Shaping a nanobody against a bacterial nucleotidyltransferase

The target is a bacterial nucleotidyltransferase, possibly a single domain of the full protein. The binding site combines a helical surface of hydrophobic and acidic side chains with neighbouring strands and loops.

Target sequence: MDQESVRDIVRRFARALRDRGIEPERMVLYGSQARGDATEASDIDVLVVSPGFAGKSYWERIDVLSEAIYAVYAPLEAVAMTPEEWRTNDSLLGDCIREGETVLEV

The binder is a 118-residue nanobody, and it starts as: QVQLVESGGGLVQAGGSLRLSCVVSGSVFNILYYGWYRQAPGKQRELVAAIFRSGRTEYVDSVKGRFTISKDNAKKTVYLQMNSLKPEDTADYFCNLRLLGRGLEDVWGQGTQVTVSS

The predicted pose of the binder on its target:
Amino acid sequence: MDQESVRDIVRRFARALRDRGIEPERMVLYGSQARGDATEASDIDVLVVSPGFAGKSYWERIDVLSEAIYAVYAPLEAVAMTPEEWRTNDSLLGDCIREGETVLEV
Amino acid sequence: QVQLVESGGGLVQAGGSLRLSCVVSGSVFNILYYGWYRQAPGKQRELVAAIFRSGRTEYVDSVKGRFTISKDNAKKTVYLQMNSLKPEDTADYFCNLRLLGRGLEDVWGQGTQVTVSS
């Protein structure tokens, strides 16, 4: 999958999130797509930062992300964070995402 | 058809450990995640842990640091290692996978009972 197709999928995902009341503040492409070593079988790994996730449990976040992924119908794997969670994240996953490519920022 | 069969439940004393297994049979495409859910008597089913295709995991706060979800793709098996068990962990535990079919689809196992005595 080329980078233009990936960016189109991420744009459609952002619209699907907005339609469901989640306004993305930042979206970061990470993993193999960001490193440039993706294969045709590779997922699209994306972080979504939004204040709209505040007060949502992990279950609720997984559920809304799943609905938005279904609306785009693409091989997305998404991580949800609030802006506060993103600013304070010190995990290994957070380190991987920080090396990623920001594809949406308000 | 995709089928999920759980095993590994039982009776255990508080502070003990159990390892749940979930064997996936059949062909599966477009998986979003595998999950372990639990349902205590009189309560709604709740997500306990999820593992995504990449190996990324998520946990409900009450089990973080005590439970570990993992998968073995060669064996088509998802595991839940439960350590430092507490009486409030007593529930039926269900393996789940969520996938993109003609809609968002969930496949469920039949469940395995975990009872933690004080």

Both chains are numbered sequentially, without an antibody numbering scheme. All structures, and the effect of every sequence change, are computed rather than measured.

At the start, the binder's CDR1 rests on the helical surface at target I62 and S66. CDR2 faces target D43 and the strand around E77, while CDR3 runs from target D63 to Y73. Framework residues meet target Y58 and W59. Each design is made from the best one so far, called the baseline, and compared with it.

We begin with R to K at position 56 and R to I at position 98, after which the modelled interface is plausibly less stable. In CDR2, R56 forms a salt bridge with target E77, hydrogen-bonds to the backbone of A78 and packs against V79 and L93. In CDR3, R98 pairs with target D63. Lysine offers fewer hydrogen-bonding groups and isoleucine has no charge, so either could be responsible. The variant cannot be placed reliably on the target, and the baseline stays.

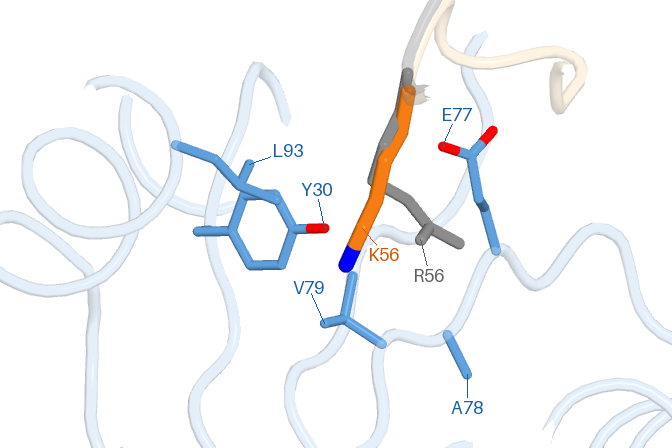
R to K at position 56, overlaid on the earlier pose near target E77, A78, V79 and L93, with the old side chain gray, the new one orange and target residues blue. In every panel, a dashed line is a polar contact in that particular model; the text counts only contacts that most of the models share.

Combining R to W at position 53 with R to M at position 56 seems to hurt predicted binding. Both CDR2 arginines pair with target acids, R53 with D43 and R56 with E77, and neither replacement can form a salt bridge. Lost charge pairing is a reasonable explanation, but the new arrangement is uncertain and the two mutations cannot be separated.

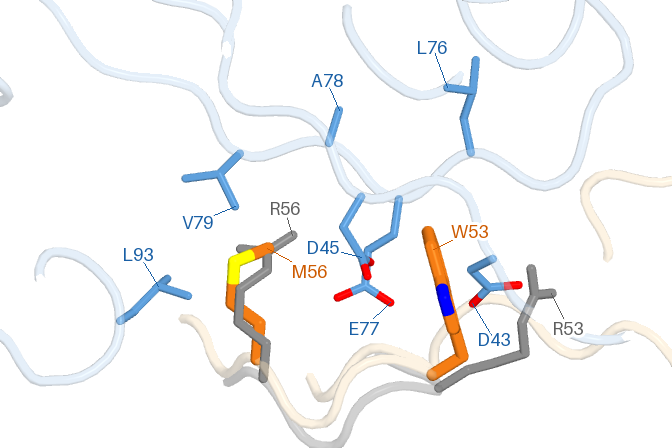
R to W at position 53 and R to M at position 56, overlaid on the earlier pose near target D43, E77 and V79.

Once S to T at position 54 is in the sequence, affinity is expected to be lower. S54, in CDR2, holds target E77 through both backbone and side-chain hydrogen bonds. Threonine keeps the hydroxyl but adds a methyl group, which may crowd that geometry, although no dependable model of the complex emerges to show it.

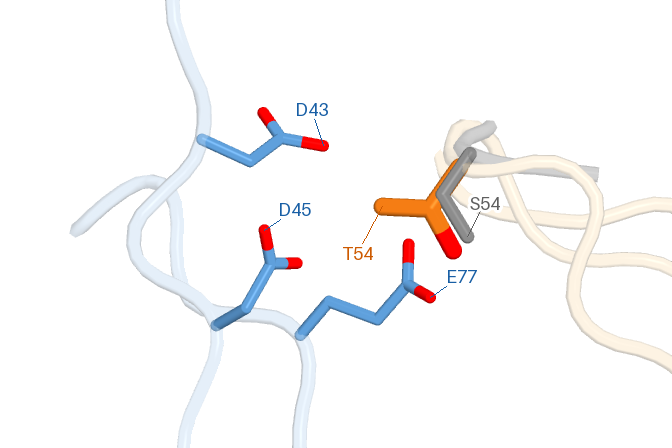
S to T at position 54, overlaid on the earlier pose near target D43, D45 and E77.

With L to W at position 32, the model suggests a poorer binder than the baseline. L32 of CDR1 lies against target S66. The much larger indole may not fit so close to the helix, and the variant's position on the target is unresolved. The starting sequence remains the baseline.

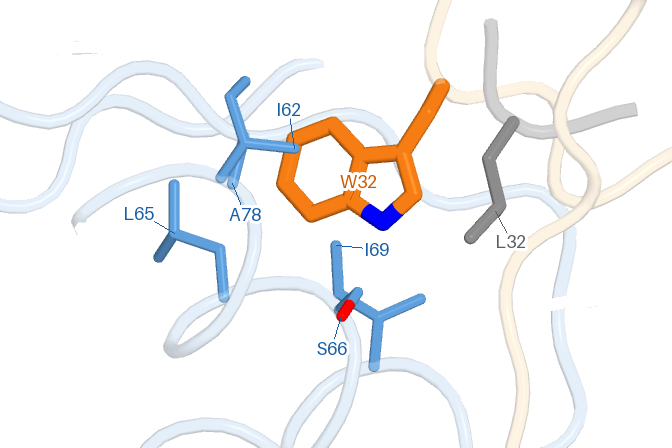
L to W at position 32, with target I62, S66 and I69.

After Y to F at position 33 and R to K at position 53, the computed interface is plausibly far more stable. F33 packs against target I62 as the tyrosine did, K53 keeps the salt bridge to D43, and binder R98 gains a hydrogen bond to target S66. Dropping a hydroxyl may suit the hydrophobic contact, or lysine may fit the acidic loop better, but neither is tested alone. Both mutations enter the baseline.

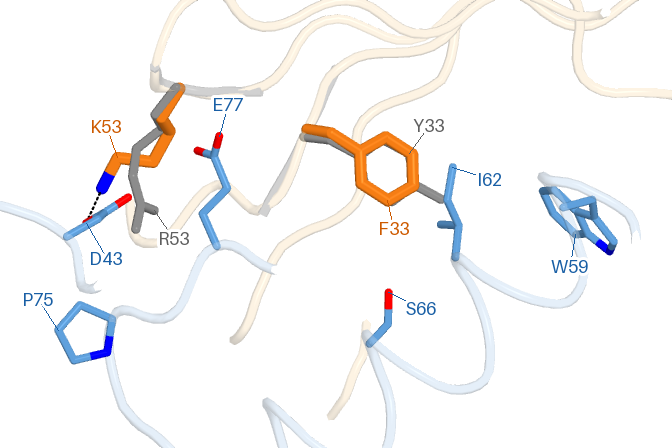
Y to F at position 33 and R to K at position 53, with target D43, I62 and S66.

Changing G to Y at position 101 seems to hurt predicted binding badly. G101 in CDR3 makes a backbone hydrogen bond to target Y73, whereas the new tyrosine only grazes that residue. Glycine can adopt backbone angles that other residues resist, and the loop may need that freedom here.

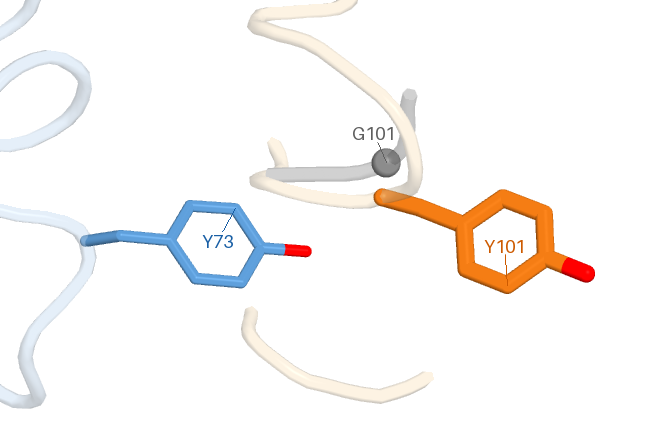
G to Y at position 101, with target Y73.

With R to I at position 56, affinity is predicted to be much lower, and the binder no longer settles convincingly on the target. Isoleucine might still offer hydrophobic surface to target V79 and L93, but it cannot bond to E77 or the A78 backbone. This isolated mutation suggests that the arginine's reach and polar tip matter, in keeping with the earlier lysine and methionine designs.

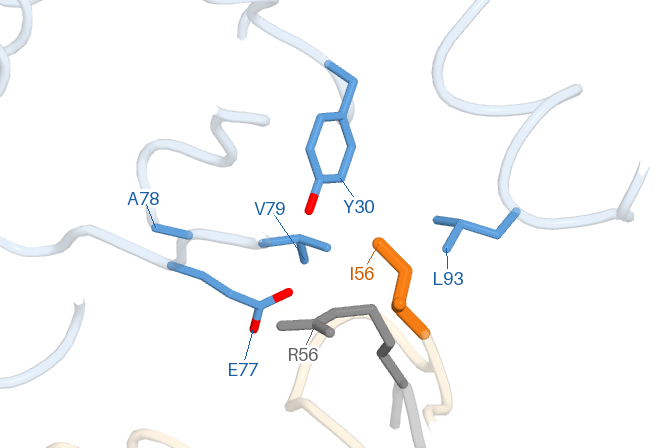
R to I at position 56, with target E77, A78, V79 and L93.

L to R at position 104 gives what is likely, by prediction, a far poorer binder than the baseline. L104 in CDR3 packs against target S66, E67 and Y70. An arginine near E67 looks attractive on paper, yet the variant has no trustworthy placement. The leucine probably supplies a compact nonpolar fit that a long charged chain cannot.

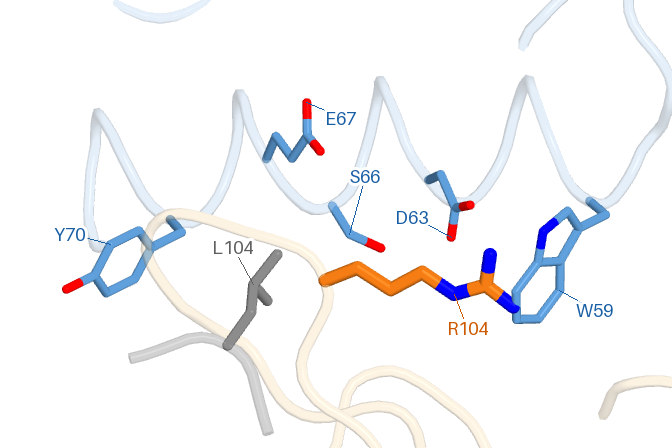
L to R at position 104, overlaid on the earlier pose near target S66, E67 and Y70.

Following S to R at position 54, the modelled interface is plausibly much less stable. The arginine packs against target D43 and forms a salt bridge with D45, but both of the serine's hydrogen bonds to E77 disappear. A new charge pair apparently does not make up for that close grip on the strand.

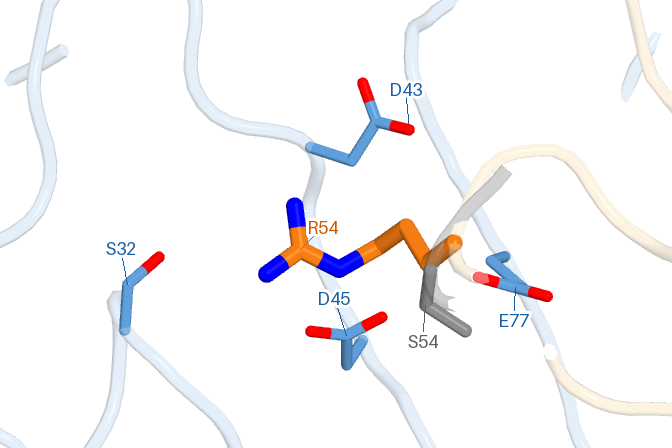
S to R at position 54, with target D43, D45 and E77.

The change of L to R at position 99 seems to help predicted binding. Neither side chain at this CDR3 position makes steady contact with the target, but the neighbouring binder residue L100 now packs against target I69. The effect may therefore be indirect, through the way the loop sits. R99 joins the baseline.

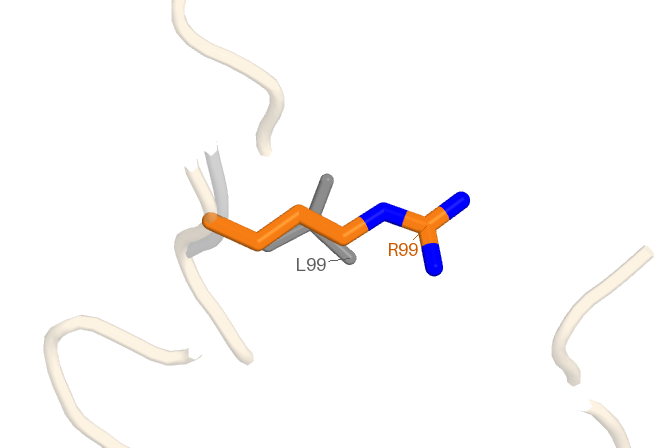
L to R at position 99, with no target residue close enough to draw.

Once R to F at position 102 is made, expected affinity is about unchanged. R102 in CDR3 hydrogen-bonds to target Y70 through its backbone, while phenylalanine just brushes Y70. The position appears tolerant, perhaps because that bond contributes little. With no gain, the baseline keeps its arginine.

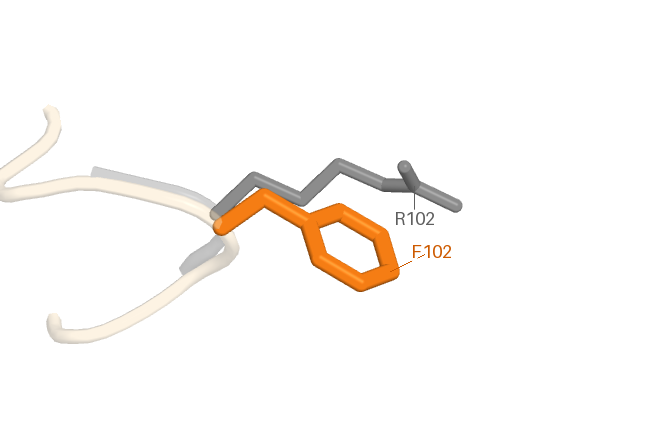
R to F at position 102, with no target residue near enough to be shown.

G to E at position 101 yields a predicted binder far poorer than the baseline. The glutamate has no lasting contact with the target, so the backbone bond to Y73 is gone. Its binder neighbours suffer too: L100 loses its packing on target I69 and its backbone bond to Y73, and R102 loses its bond to Y70. Since an aromatic and an acidic replacement both fare badly, the loop's shape probably depends on glycine.

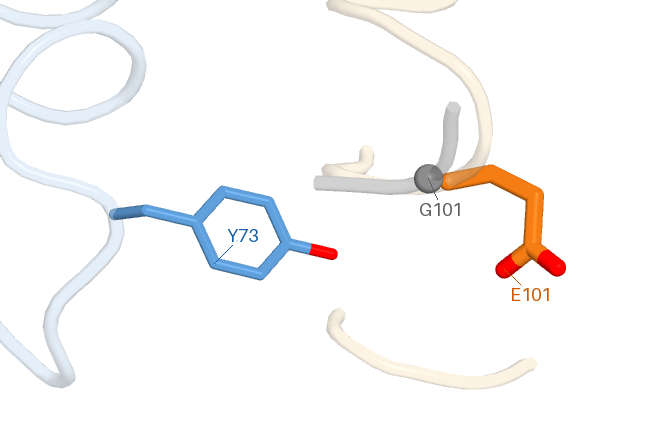
G to E at position 101, with target Y73.

After I to L at position 31, the computed interface is plausibly more stable. This CDR1 position has no steady target contact with either residue, and the binder's framework residues L47 and E58 actually stop packing against target Y58. The contacts do not explain the gain. L31 is carried into the baseline.

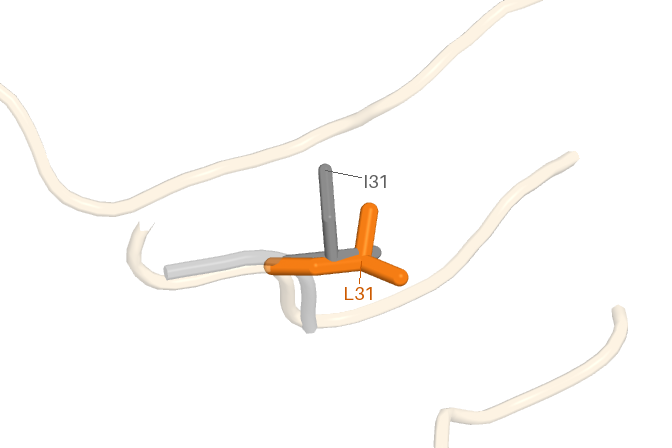
I to L at position 31, with no target residue within drawing range.

Changing L to V at position 32 seems to hurt the predicted interaction greatly, leaving its geometry in doubt. Valine is shorter than leucine and branches next to the backbone, so it may fail to reproduce the packing on target S66. Together with the tryptophan design, this points to a need for a particular size and shape.

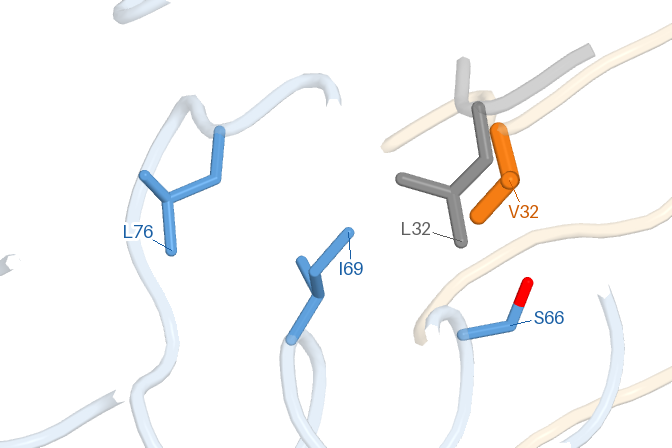
L to V at position 32, with target S66, I69 and L76.

With F to H at position 52, affinity is expected to be much lower. F52 in CDR2 packs against both target I62 and E77, spanning helix and strand. Histidine keeps a ring, but a smaller and more polar one that may fill this space poorly. No firm binding arrangement is found.

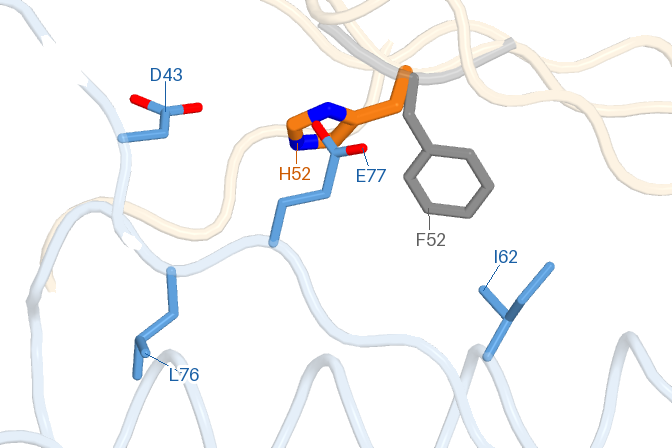
F to H at position 52, overlaid on the earlier pose near target I62, L76 and E77.

F to K at position 52 makes, in the model, a far poorer binder than the baseline, again without a reliable placement. Lysine could in principle pair with target E77, but it lacks the flat nonpolar face that meets I62. Both substitutions suggest that hydrophobic packing is this position's job.

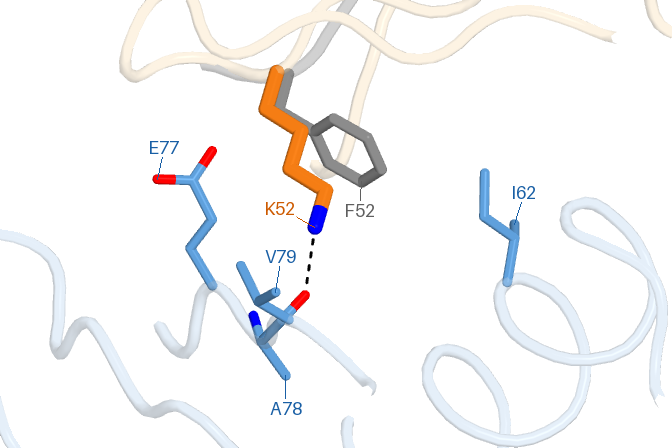
F to K at position 52, with target I62, E77 and V79.

When S to T at position 54 is made on the current baseline, the modelled interface is plausibly less stable. This time the contacts can be read: threonine keeps a hydrogen bond to target E77 and packs against it, but the backbone hydrogen bond is lost. Arginine loses that bond too, suggesting that serine's small size permits the close approach.

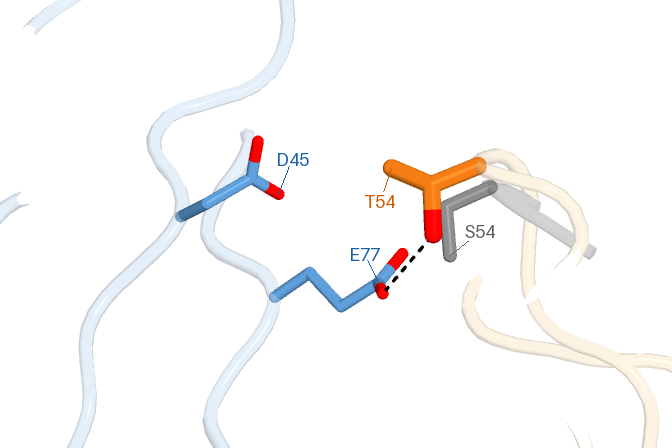
S to T at position 54, with target D45 and E77.

The mutation L to Q at position 100 seems to hurt predicted binding severely. L100 packs against target I69, Y70 and Y73 and makes a backbone hydrogen bond to Y73. Glutamine is similar in size, but its polar amide probably suits this hydrophobic patch poorly, and the variant's placement becomes uncertain.

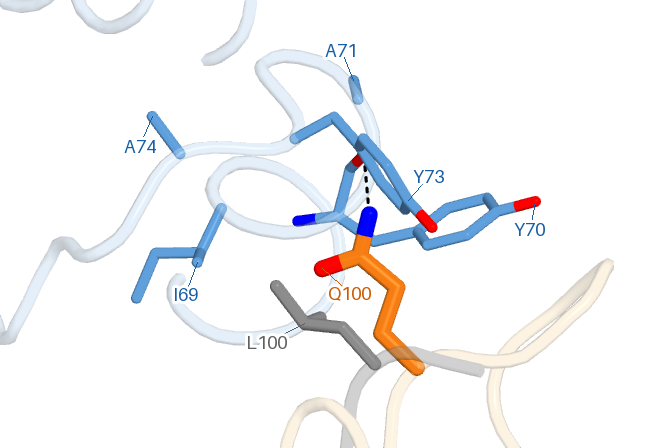
L to Q at position 100, with target I69, Y70 and Y73.

The best design overall carries I to L at position 31, Y to F at position 33, R to K at position 53 and L to R at position 99. It is predicted to bind far better than the start, with a confidently modelled interface.

Its sequence is: QVQLVESGGGLVQAGGSLRLSCVVSGSVFNLLFYGWYRQAPGKQRELVAAIFKSGRTEYVDSVKGRFTISKDNAKKTVYLQMNSLKPEDTADYFCNLRRLGRGLEDVWGQGTQVTVSS

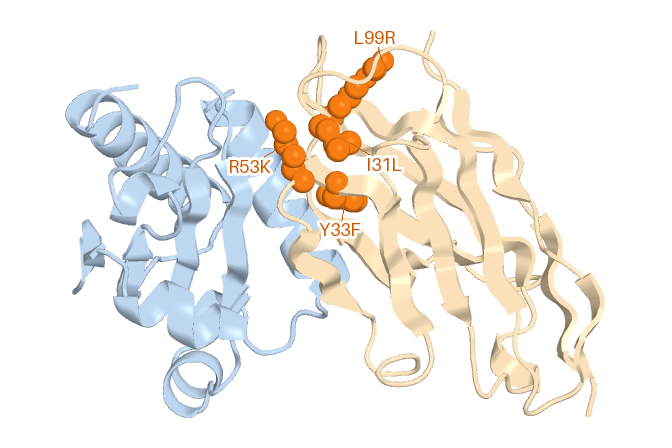
The whole final complex, with the target pale blue, the binder pale orange and the side chains that differ from the start as orange spheres.

Against this target, the predictions favor a binder that grips the E77 strand with a small serine at position 54 and an arginine at 56, beside a nonpolar aromatic ring at 52. They favor leucines at 32, 100 and 104 along the helical surface, and glycine at 101 next to target Y73. The best design also sets F33 against target I62 and positive side chains at 53 and 98 against target D43 and D63, though their separate contributions are untested. Binder position 102 tolerates phenylalanine, and L31 and R99 are favored without steady target contacts of their own. The changes to avoid are enlarging position 54, replacing R56 or G101, resizing L32, and putting polar or charged side chains at 52, 100 or 104, even where a target acid lies close by.